# Fitting a minibinder to ATP synthase subunit epsilon

How can a helical binder cover an oily patch bordered by charges? This site on ATP synthase subunit epsilon from Actinobaculum presents nonpolar strands among loops bearing acidic, basic and polar groups. All structures and outcomes here are computed, so each statement about binding is a prediction from a modeled interface.

Target sequence: MIHVDIVSQAGRMWEGTAESVVVTTETGETGILKNHQPLLALLVAGQVRVTDLDGTKHVFDCGEGFVTVDDNQVIIAVDAAHEVASSAA

Starting binder, 82 residues: SDDDDDEDQKILREIIRQIAKFIRAILDGDADGEEELEDFLEKFGKLYEKAKDNPELRRQLQRAFEKFMRIVLGIFKEKKAD

Predicted complex (target, then binder):
């Protein structure tokens, strides 16, 4: 499992444990799962999609920013974020 | 073995750790974050200097730093505006 923080200039927008998160980098969509190698990447404006441990999907519209990954810890820092949908799998 | 790749990977991983440490400290703590930011900037500067022989890594770090600072300064402005 991975721990995900989504933060913006307004603070922590979402925090939780997940089986995956999908982000949009400059080269396209990138999926992050447990044991992902260390990563520092720039994010373009787009969606962040979190699948939690129950299979529920949380979707956020986000501005530009960056993502860090290390030791199953994911931090998504963006100019703005708001959740647009959640659904059970 | 590729010693240069190992050193660059260590630099990258340490930058990631410092970013995470700082962000969690200002979001979870009561402090205004100025001392934590000064500590981060000192460590980032040392790591950036260690990457001097890898221009691609330095560019990656510089671009990430610009995004980091924009977000952090916004957080500080919101805290001071209360």
């Amino acid at each position: 499992m991975i721990h995900v923080d989504i933060v913006s200039q307004a603070g922590r927008m979402w925090e939780g444990t997940a089986e995956s998160v999908v982000v949009t980098t400059e080269t396209g969509e990138t999926g992050i799962l447990k044991n992902h190698q260390p990563l520092l990447a720039l994010l373009v404006a787009g969606q962040v999609r979190v699948t939690d441990l129950d299979g529920t999907k949380h979707v956020f519209d986000c501005g530009e920013g960056f993502v860090t990954v290390d030791d199953n810890q994911v931090i998504i820092a963006v100019d703005a974020a708001h959740e647009v949908a959640s659904s059970a799998a | 073995s590729d010693d240069d790749d190992d050193e660059d990977q260590k630099i990258l991983r340490e930058i990631i750790r410092q970013i995470a440490k700082f962000i969690r400290a200002i979001l979870d703590g009561d402090a205004d974050g100025e001392e934590e930011l000064e500590d981060f900037l000192e460590k980032f500067g040392k790591l950036y200097e260690k990457a001097k022989d890898n221009p691609e890594l330095r560019r990656q770090l510089q671009r990430a730093f610009e995004k980091f600072m924009r977000i952090v300064l916004g957080i500080f402005k919101e805290k001071k505006a209360d």

The binder meets the target through helices 1 and 3. Substitutions are always in the binder, and each mutant is built on, and compared with, the best design so far.

## 1. Positions 16 and 68

Problem: I16 rests on target P38, L39, L40 and T68, and binder F68 on target F66. What follows from I to K at position 16 and F to L at position 68?

Solution: Predicted affinity falls sharply. L68 keeps its partner, but K16 loses target T68. Placing a charge on a largely nonpolar patch is the likely cost.

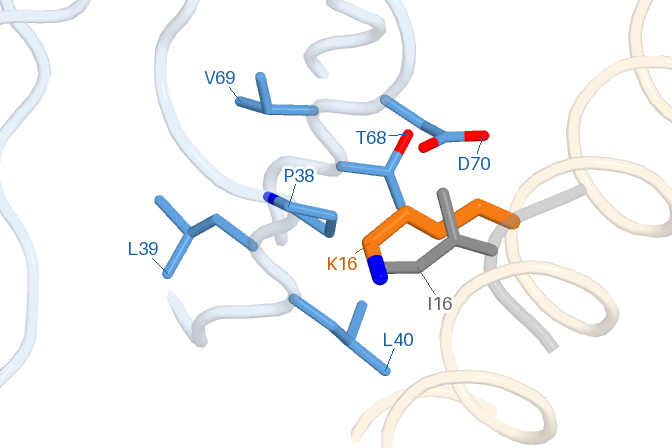
I to K at position 16 near target P38, L39, L40 and T68, with the old side chain gray, the new orange and target residues blue. Throughout, dashed lines are the polar contacts of just the one model drawn; the discussion ignores those that don't recur across predictions.

## 2. Positions 20, 24, 70 and 78

Problem: This mutant has A to V at position 20, R to E at 24, R to Q at 70 and E to R at 78. The arginines bond with target D5, Q73 and D79; the others graze the target. Do the charges matter?

Solution: Predicted affinity holds steady. Both salt bridges vanish, V20 still only grazes, and R78 settles on target A10. Exposed salt bridges may add little, since water competes for them.

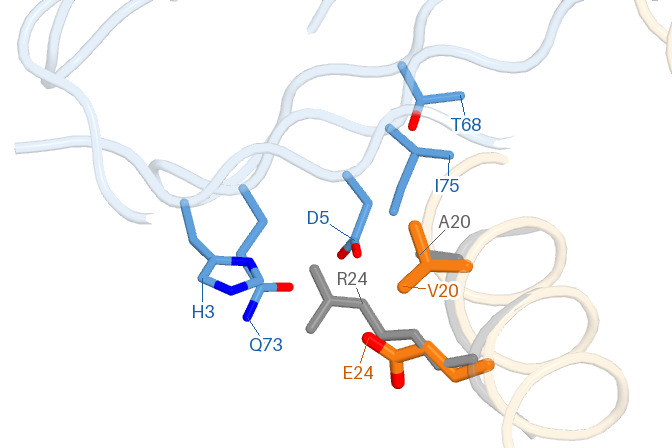
R to E at position 24 and A to V at 20, near target D5, Q73 and I75.

## 3. Positions 16, 67, 68 and 74

Problem: What about I to L at position 16, K to R at 67, F to Y at 68 and G to D at 74? The old residues touch, respectively, the target's L40 patch, E64 to F66, F66 and, faintly, Q9.

Solution: The set is computed to be strongly unfavorable. L16 and Y68 keep their partners, while R67 trades target E64 and F66 for L42 and backbone hydrogen bonds. That shift or the added polarity could be responsible.

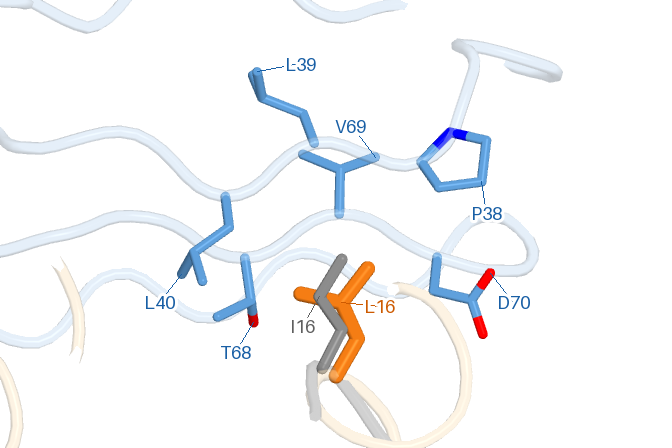
I to L at position 16, beside target P38, L39, L40 and T68.

## 4. Positions 9, 63, 67 and 75

Problem: Binder Q9 skims target P38, R63 and K67 pair with target E26 and E64, and binder I75 touches target Q9. How do Q to I at position 9, R to F at 63, K to Y at 67 and I to Y at 75 fare?

Solution: Predicted affinity falls steeply. Both salt bridges go, although Y67 hydrogen-bonds to target E64 and all three rings find packing partners. Their bulk may seat helix 3 poorly.

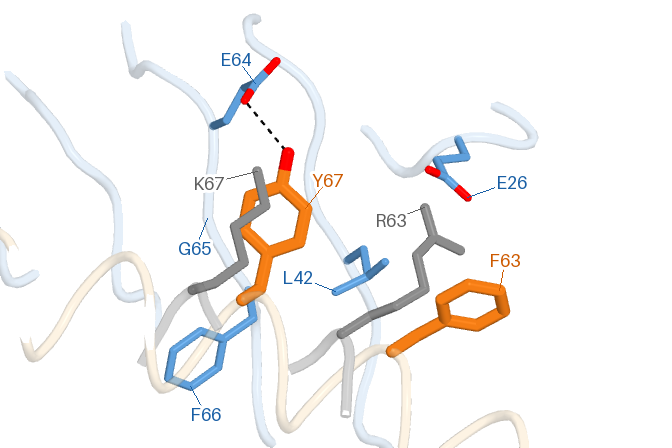
K to Y at position 67 and R to F at 63, near target E26, L42, E64 and F66.

## 5. Positions 15 and 67

Problem: I15 brushes target L40, and K67 pairs with target E64 while lying on G65 and F66. What do I to V at position 15 and K to H at 67 do?

Solution: Predicted affinity rises, making this the best design so far. V15 remains marginal, H67 packs on target E64 through F66, and binder I75 gains a backbone hydrogen bond to target Q9. The compact ring may let helix 3 settle, though neither substitution is tested alone.

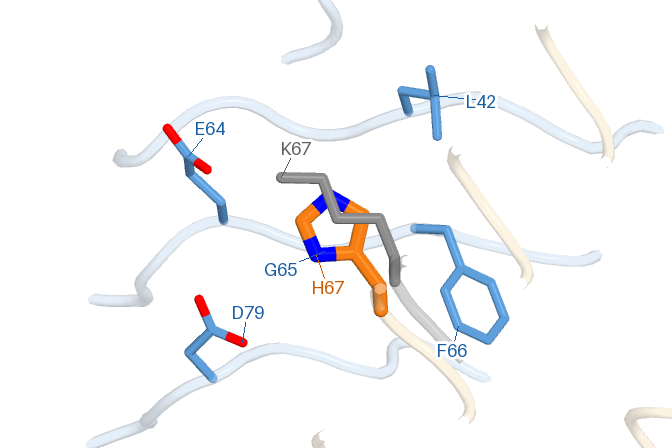
K to H at position 67, beside target E64, G65 and F66.

## 6. Positions 13 and 24

Problem: R13 forms a salt bridge with target D70, and R24 a hydrogen bond with target Q73. What happens with R to Y at position 13 and R to I at 24?

Solution: The prediction barely moves. Y13 hydrogen-bonds to target D70 and I24 leans on target I75, plausibly replacing what is lost.

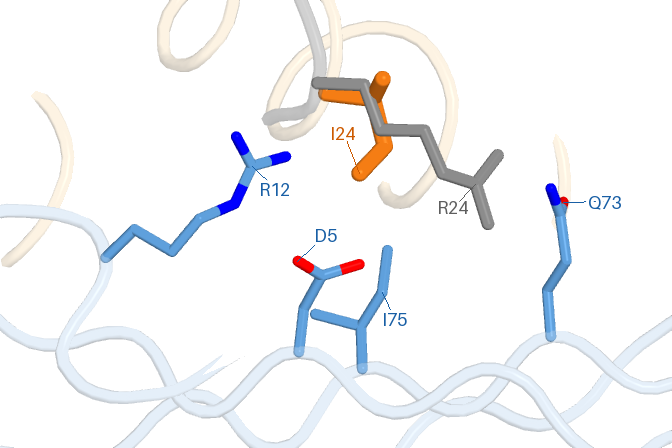
R to I at position 24, near target Q73 and I75.

## 7. Positions 28 and 60

Problem: D28 pairs with target R12, and Q60 hydrogen-bonds to the backbone of target L40. What comes of D to A at position 28 and Q to I at 60?

Solution: Predicted affinity stays level. A28 loses contact, while I60 packs against target L40 and L42. Neither polar link appears essential.

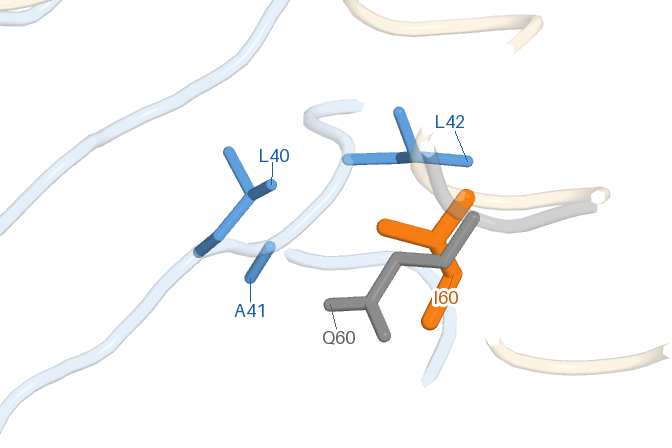
Q to I at position 60, beside target L40 and L42.

## 8. Positions 24 and 27

Problem: R24 touches target Q73, and L27 covers target V7, G11 and R12. How does the binder take R to E at position 24 with L to I at 27?

Solution: The pair is computed to be unfavorable. E24 loses contact, I27 misses target G11, and binder I75 loses its backbone hydrogen bond. Since mutant 2 tolerates E24, isoleucine's branching close to the backbone is the likelier cause.

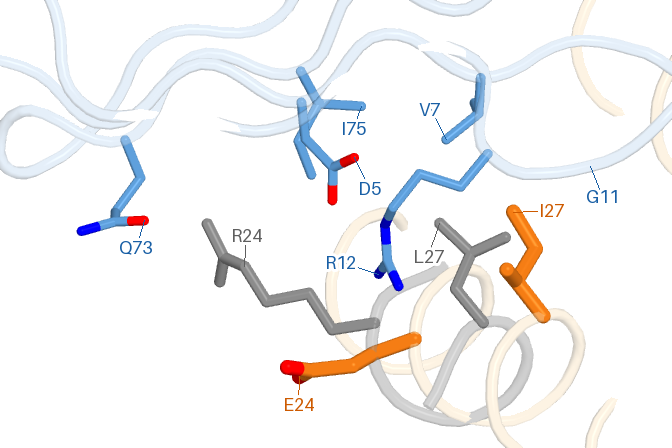
L to I at position 27 and R to E at 24, near target V7, G11, R12 and Q73.

## 9. Positions 19, 20, 27 and 64

Problem: Consider I to M at position 19, A to K at 20, L to F at 27 and A to S at 64. The originals meet target F66 and T68, I75 (faintly), V7 to R12, and L40, respectively. What results?

Solution: Predicted affinity falls a long way, and the model cannot place the binder reliably. Crowding is conceivable, but there are no dependable contacts to explain the result.

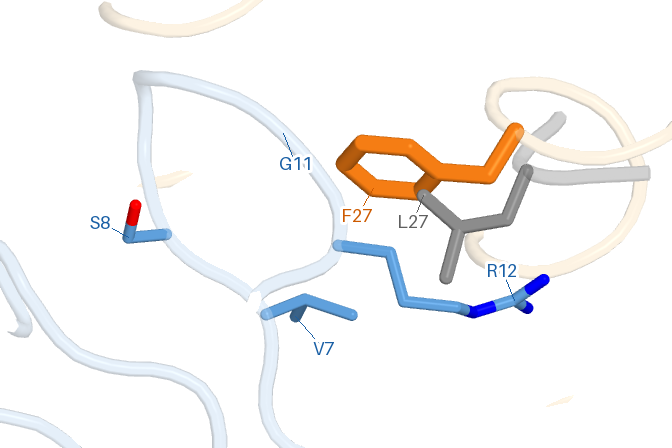
L to F at position 27, with target V7, G11 and R12.

## 10. Positions 23, 35, 60 and 78

Problem: I23 touches target I75, E35 makes no lasting contact, Q60 bonds to target L40, and E78 skims target Q9 and A10. What of I to L at position 23, E to Q at 35, Q to I at 60 and E to K at 78?

Solution: The combination is computed to be favorable and becomes the best design so far. I60 covers target L40 and L42, and K78 reaches target A10; L23 and Q35 contribute little contact. Added packing and reduced negative charge may both help, but I60 brings no net gain in mutant 7, so credit is uncertain.

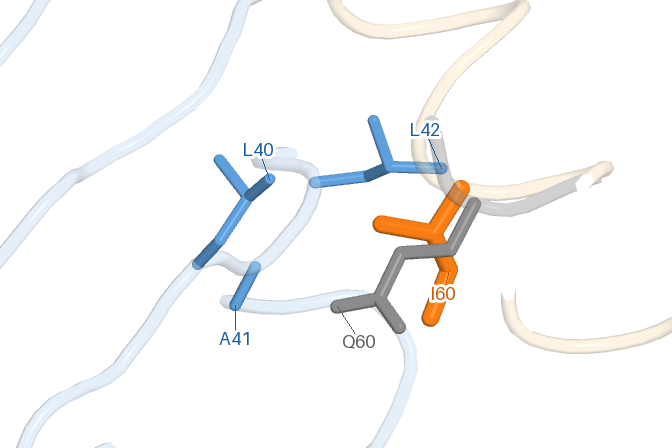
Q to I at position 60, next to target L40, A41 and L42.

## 11. Positions 71 and 74

Problem: I71 nestles among target S8, Q9, A77 and V78, while G74 grazes target Q9. What is the effect of I to S at position 71 and G to E at 74?

Solution: A large fall in predicted affinity follows. E74 reaches target Q9, but S71 hardly touches anything, probably leaving a nonpolar hollow unfilled.

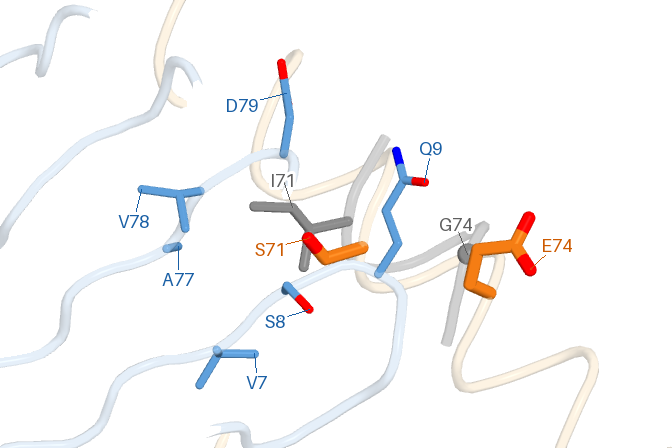
I to S at position 71 and G to E at 74, near target S8, Q9, A77 and V78.

## 12. Positions 33 and 53

Problem: G33 and D53 lie in binder loops, without lasting target contact. Do G to P at position 33 and D to L at 53 register?

Solution: Predicted affinity is essentially unchanged, presumably because the new residues also stay clear of the target.

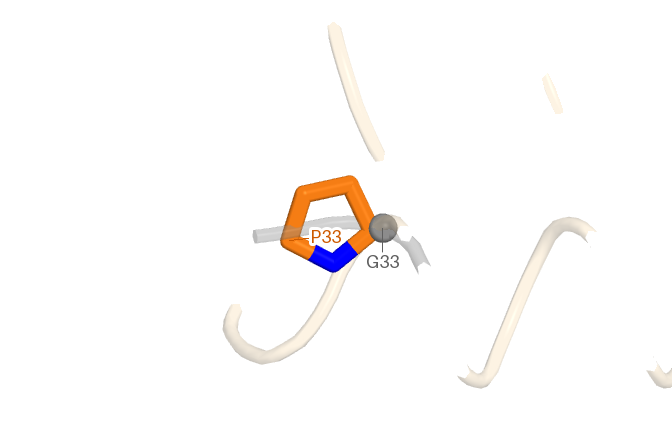
G to P at position 33, with no target residue close enough to draw.

## 13. Positions 16 and 63

Problem: I16 sits on the target's L40 patch and R63 on target L42. How do I to L at position 16 and R to M at 63 compare?

Solution: The computed result is about even. L16 keeps the patch and adds target D70, while M63 holds target L42. Both preserve nonpolar packing, suggesting that mutant 3 suffers from its other substitutions.

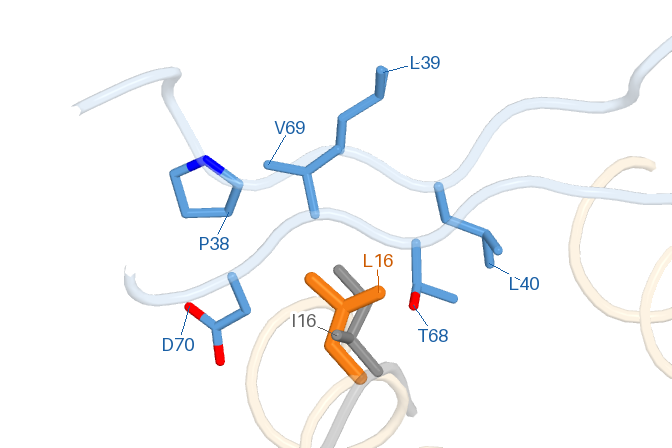
I to L at position 16, among target P38, L40, T68 and D70.

## 14. Positions 23 and 75

Problem: L23 grazes target I75; the binder's own I75 packs on target Q9 and G11, with a backbone bond to Q9. What follows L to H at position 23 and I to Q at 75?

Solution: Predicted affinity falls. H23 gains packing on target V7 and I75, and Q75 bonds to target S8, but loses Q9. Binder L27 also slips off target V7 and G11, suggesting that these polar groups unsettle the corner.

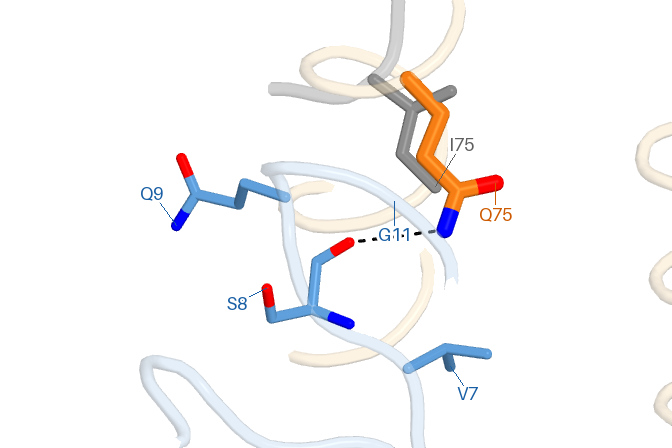
I to Q at position 75, beside target S8, Q9 and G11.

## 15. Positions 64, 71, 75 and 78

Problem: Binder A64 touches target F66, while binder I71, I75 and K78 line the target's S8 to G11 loop. What about A to T at position 64, I to F at 71, I to L at 75 and K to Y at 78?

Solution: This mutant is computed to be very unfavorable. T64 shifts to target L40, F71 adds V7 and Y78 adds Q9, but L75 loses G11 and the backbone bond. Shape probably matters more here than extra nonpolar surface.

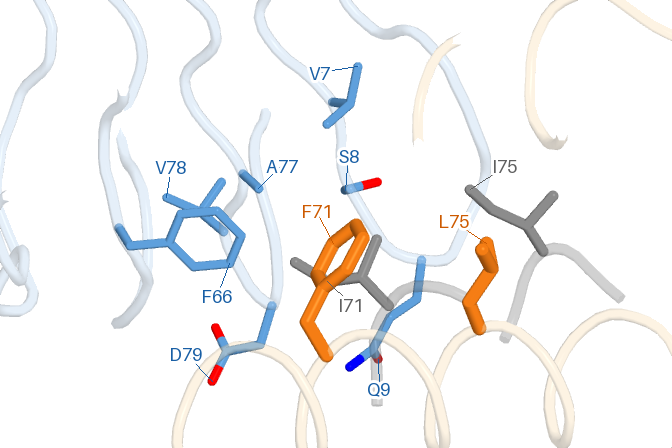
I to F at position 71 and I to L at 75, near target V7, Q9, A77 and V78.

## 16. Positions 13, 19, 27 and 75

Problem: Take R to Y at position 13, I to H at 19, L to V at 27 and I to F at 75. The originals engage target D70, F66, V7 to R12, and Q9 with G11, respectively. What changes?

Solution: Predicted affinity falls heavily. H19 stays on target F66, but Y13 loses D70, V27 loses G11 and F75 loses Q9. A poorer fit to the loop is plausible, as in mutants 8 and 14.

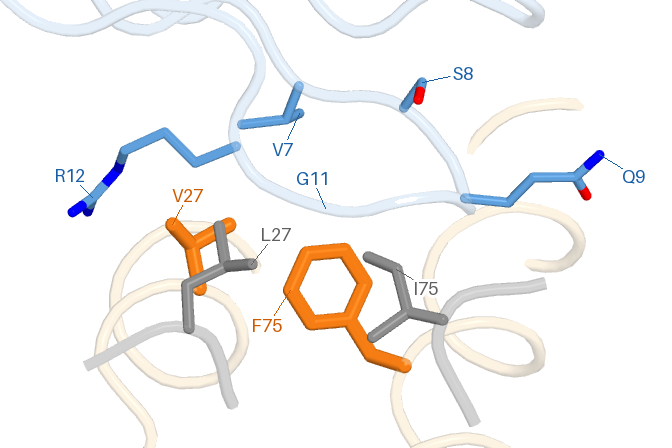
I to F at position 75 and L to V at 27, around target V7, Q9, G11 and R12.

## 17. Positions 19 and 68

Problem: Binder I19 and F68 both press on target F66. How do I to F at position 19 and F to M at 68 fare?

Solution: No real change is predicted. Both keep target F66, which seems to accept varied nonpolar shapes.

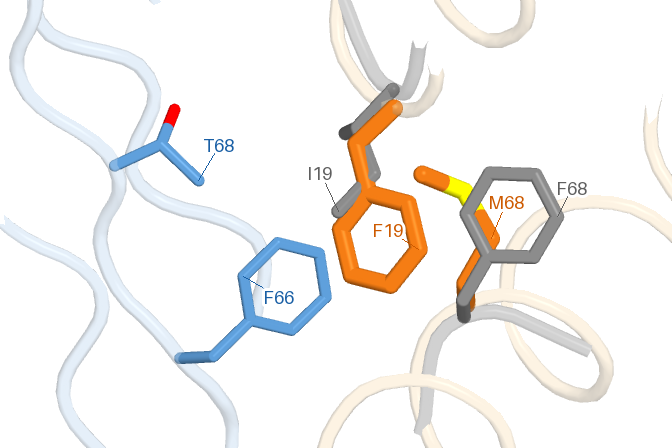
I to F at position 19 and F to M at 68, beside target F66 and T68.

## 18. Positions 28 and 68

Problem: D28 pairs with target R12, and binder F68 touches target F66. What do D to A at position 28 and F to L at 68 bring?

Solution: Predicted affinity remains similar. The salt bridge goes, while L68 retains target F66. This tolerance points to K16 as the likely trouble in mutant 1.

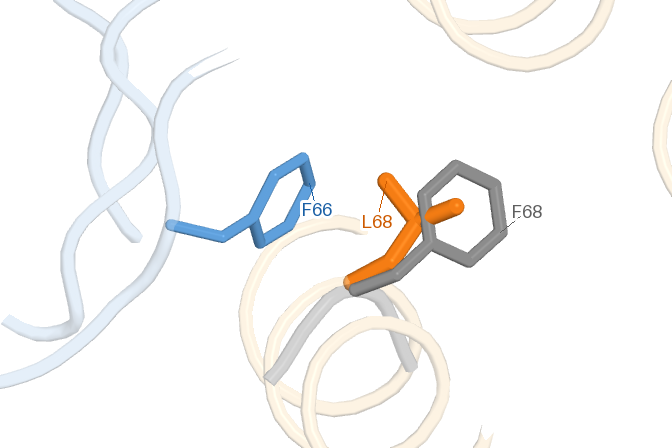
F to L at position 68, against target F66.

## 19. Positions 59 and 71

Problem: R59 pairs with target E26, and I71 fills the hollow beside target A77 and V78. What happens with R to K at position 59 and I to N at 71?

Solution: Predicted affinity falls markedly. K59 loses contact, and N71 hydrogen-bonds to target D79 but leaves S8, Q9 and A77. The new bond probably cannot repay the lost packing.

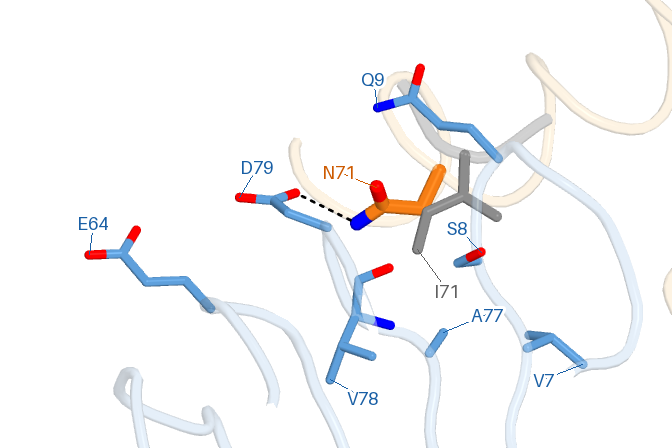
I to N at position 71, near target A77, V78 and D79.

## What this target wants

The overall best is mutant 10, with a confidently modeled interface and predicted affinity far above the start. It carries V15, L23, Q35, I60, H67 and K78.

Final sequence: SDDDDDEDQKILREVIRQIAKFLRAILDGDADGEQELEDFLEKFGKLYEKAKDNPELRRILQRAFEHFMRIVLGIFKKKKAD

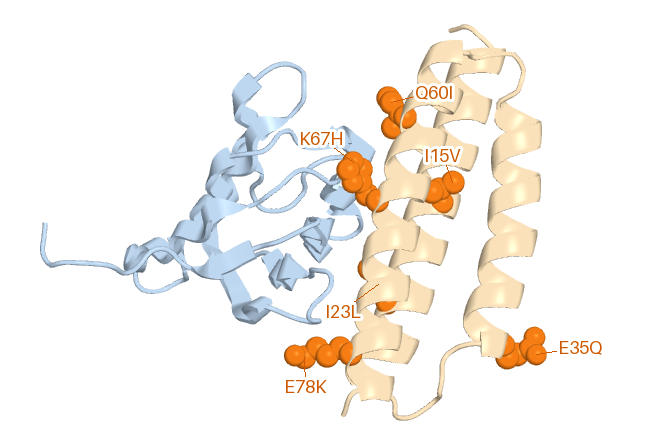
The final complex, with the target pale blue, the binder pale orange and side chains that differ from the start as orange spheres.

The predictions favor a nonpolar center: isoleucine or leucine at binder position 16 on the target's L40 patch, and hydrophobic residues at binder positions 19 and 68 against target F66. Histidine at binder position 67 and isoleucine at 60 belong to the favored combinations.

Shape appears most critical along the target's V7 to R12 stretch, where the predictions favor binder L27, I71 and I75. Every mutant altering any of them fares worse, though always with other substitutions present. The salt bridges from binder positions 13, 24, 28 and 70 look replaceable.

The predictions argue against a charge at binder position 16, polar residues at 71, and large aromatic rings at 27, 67, 71 or 75.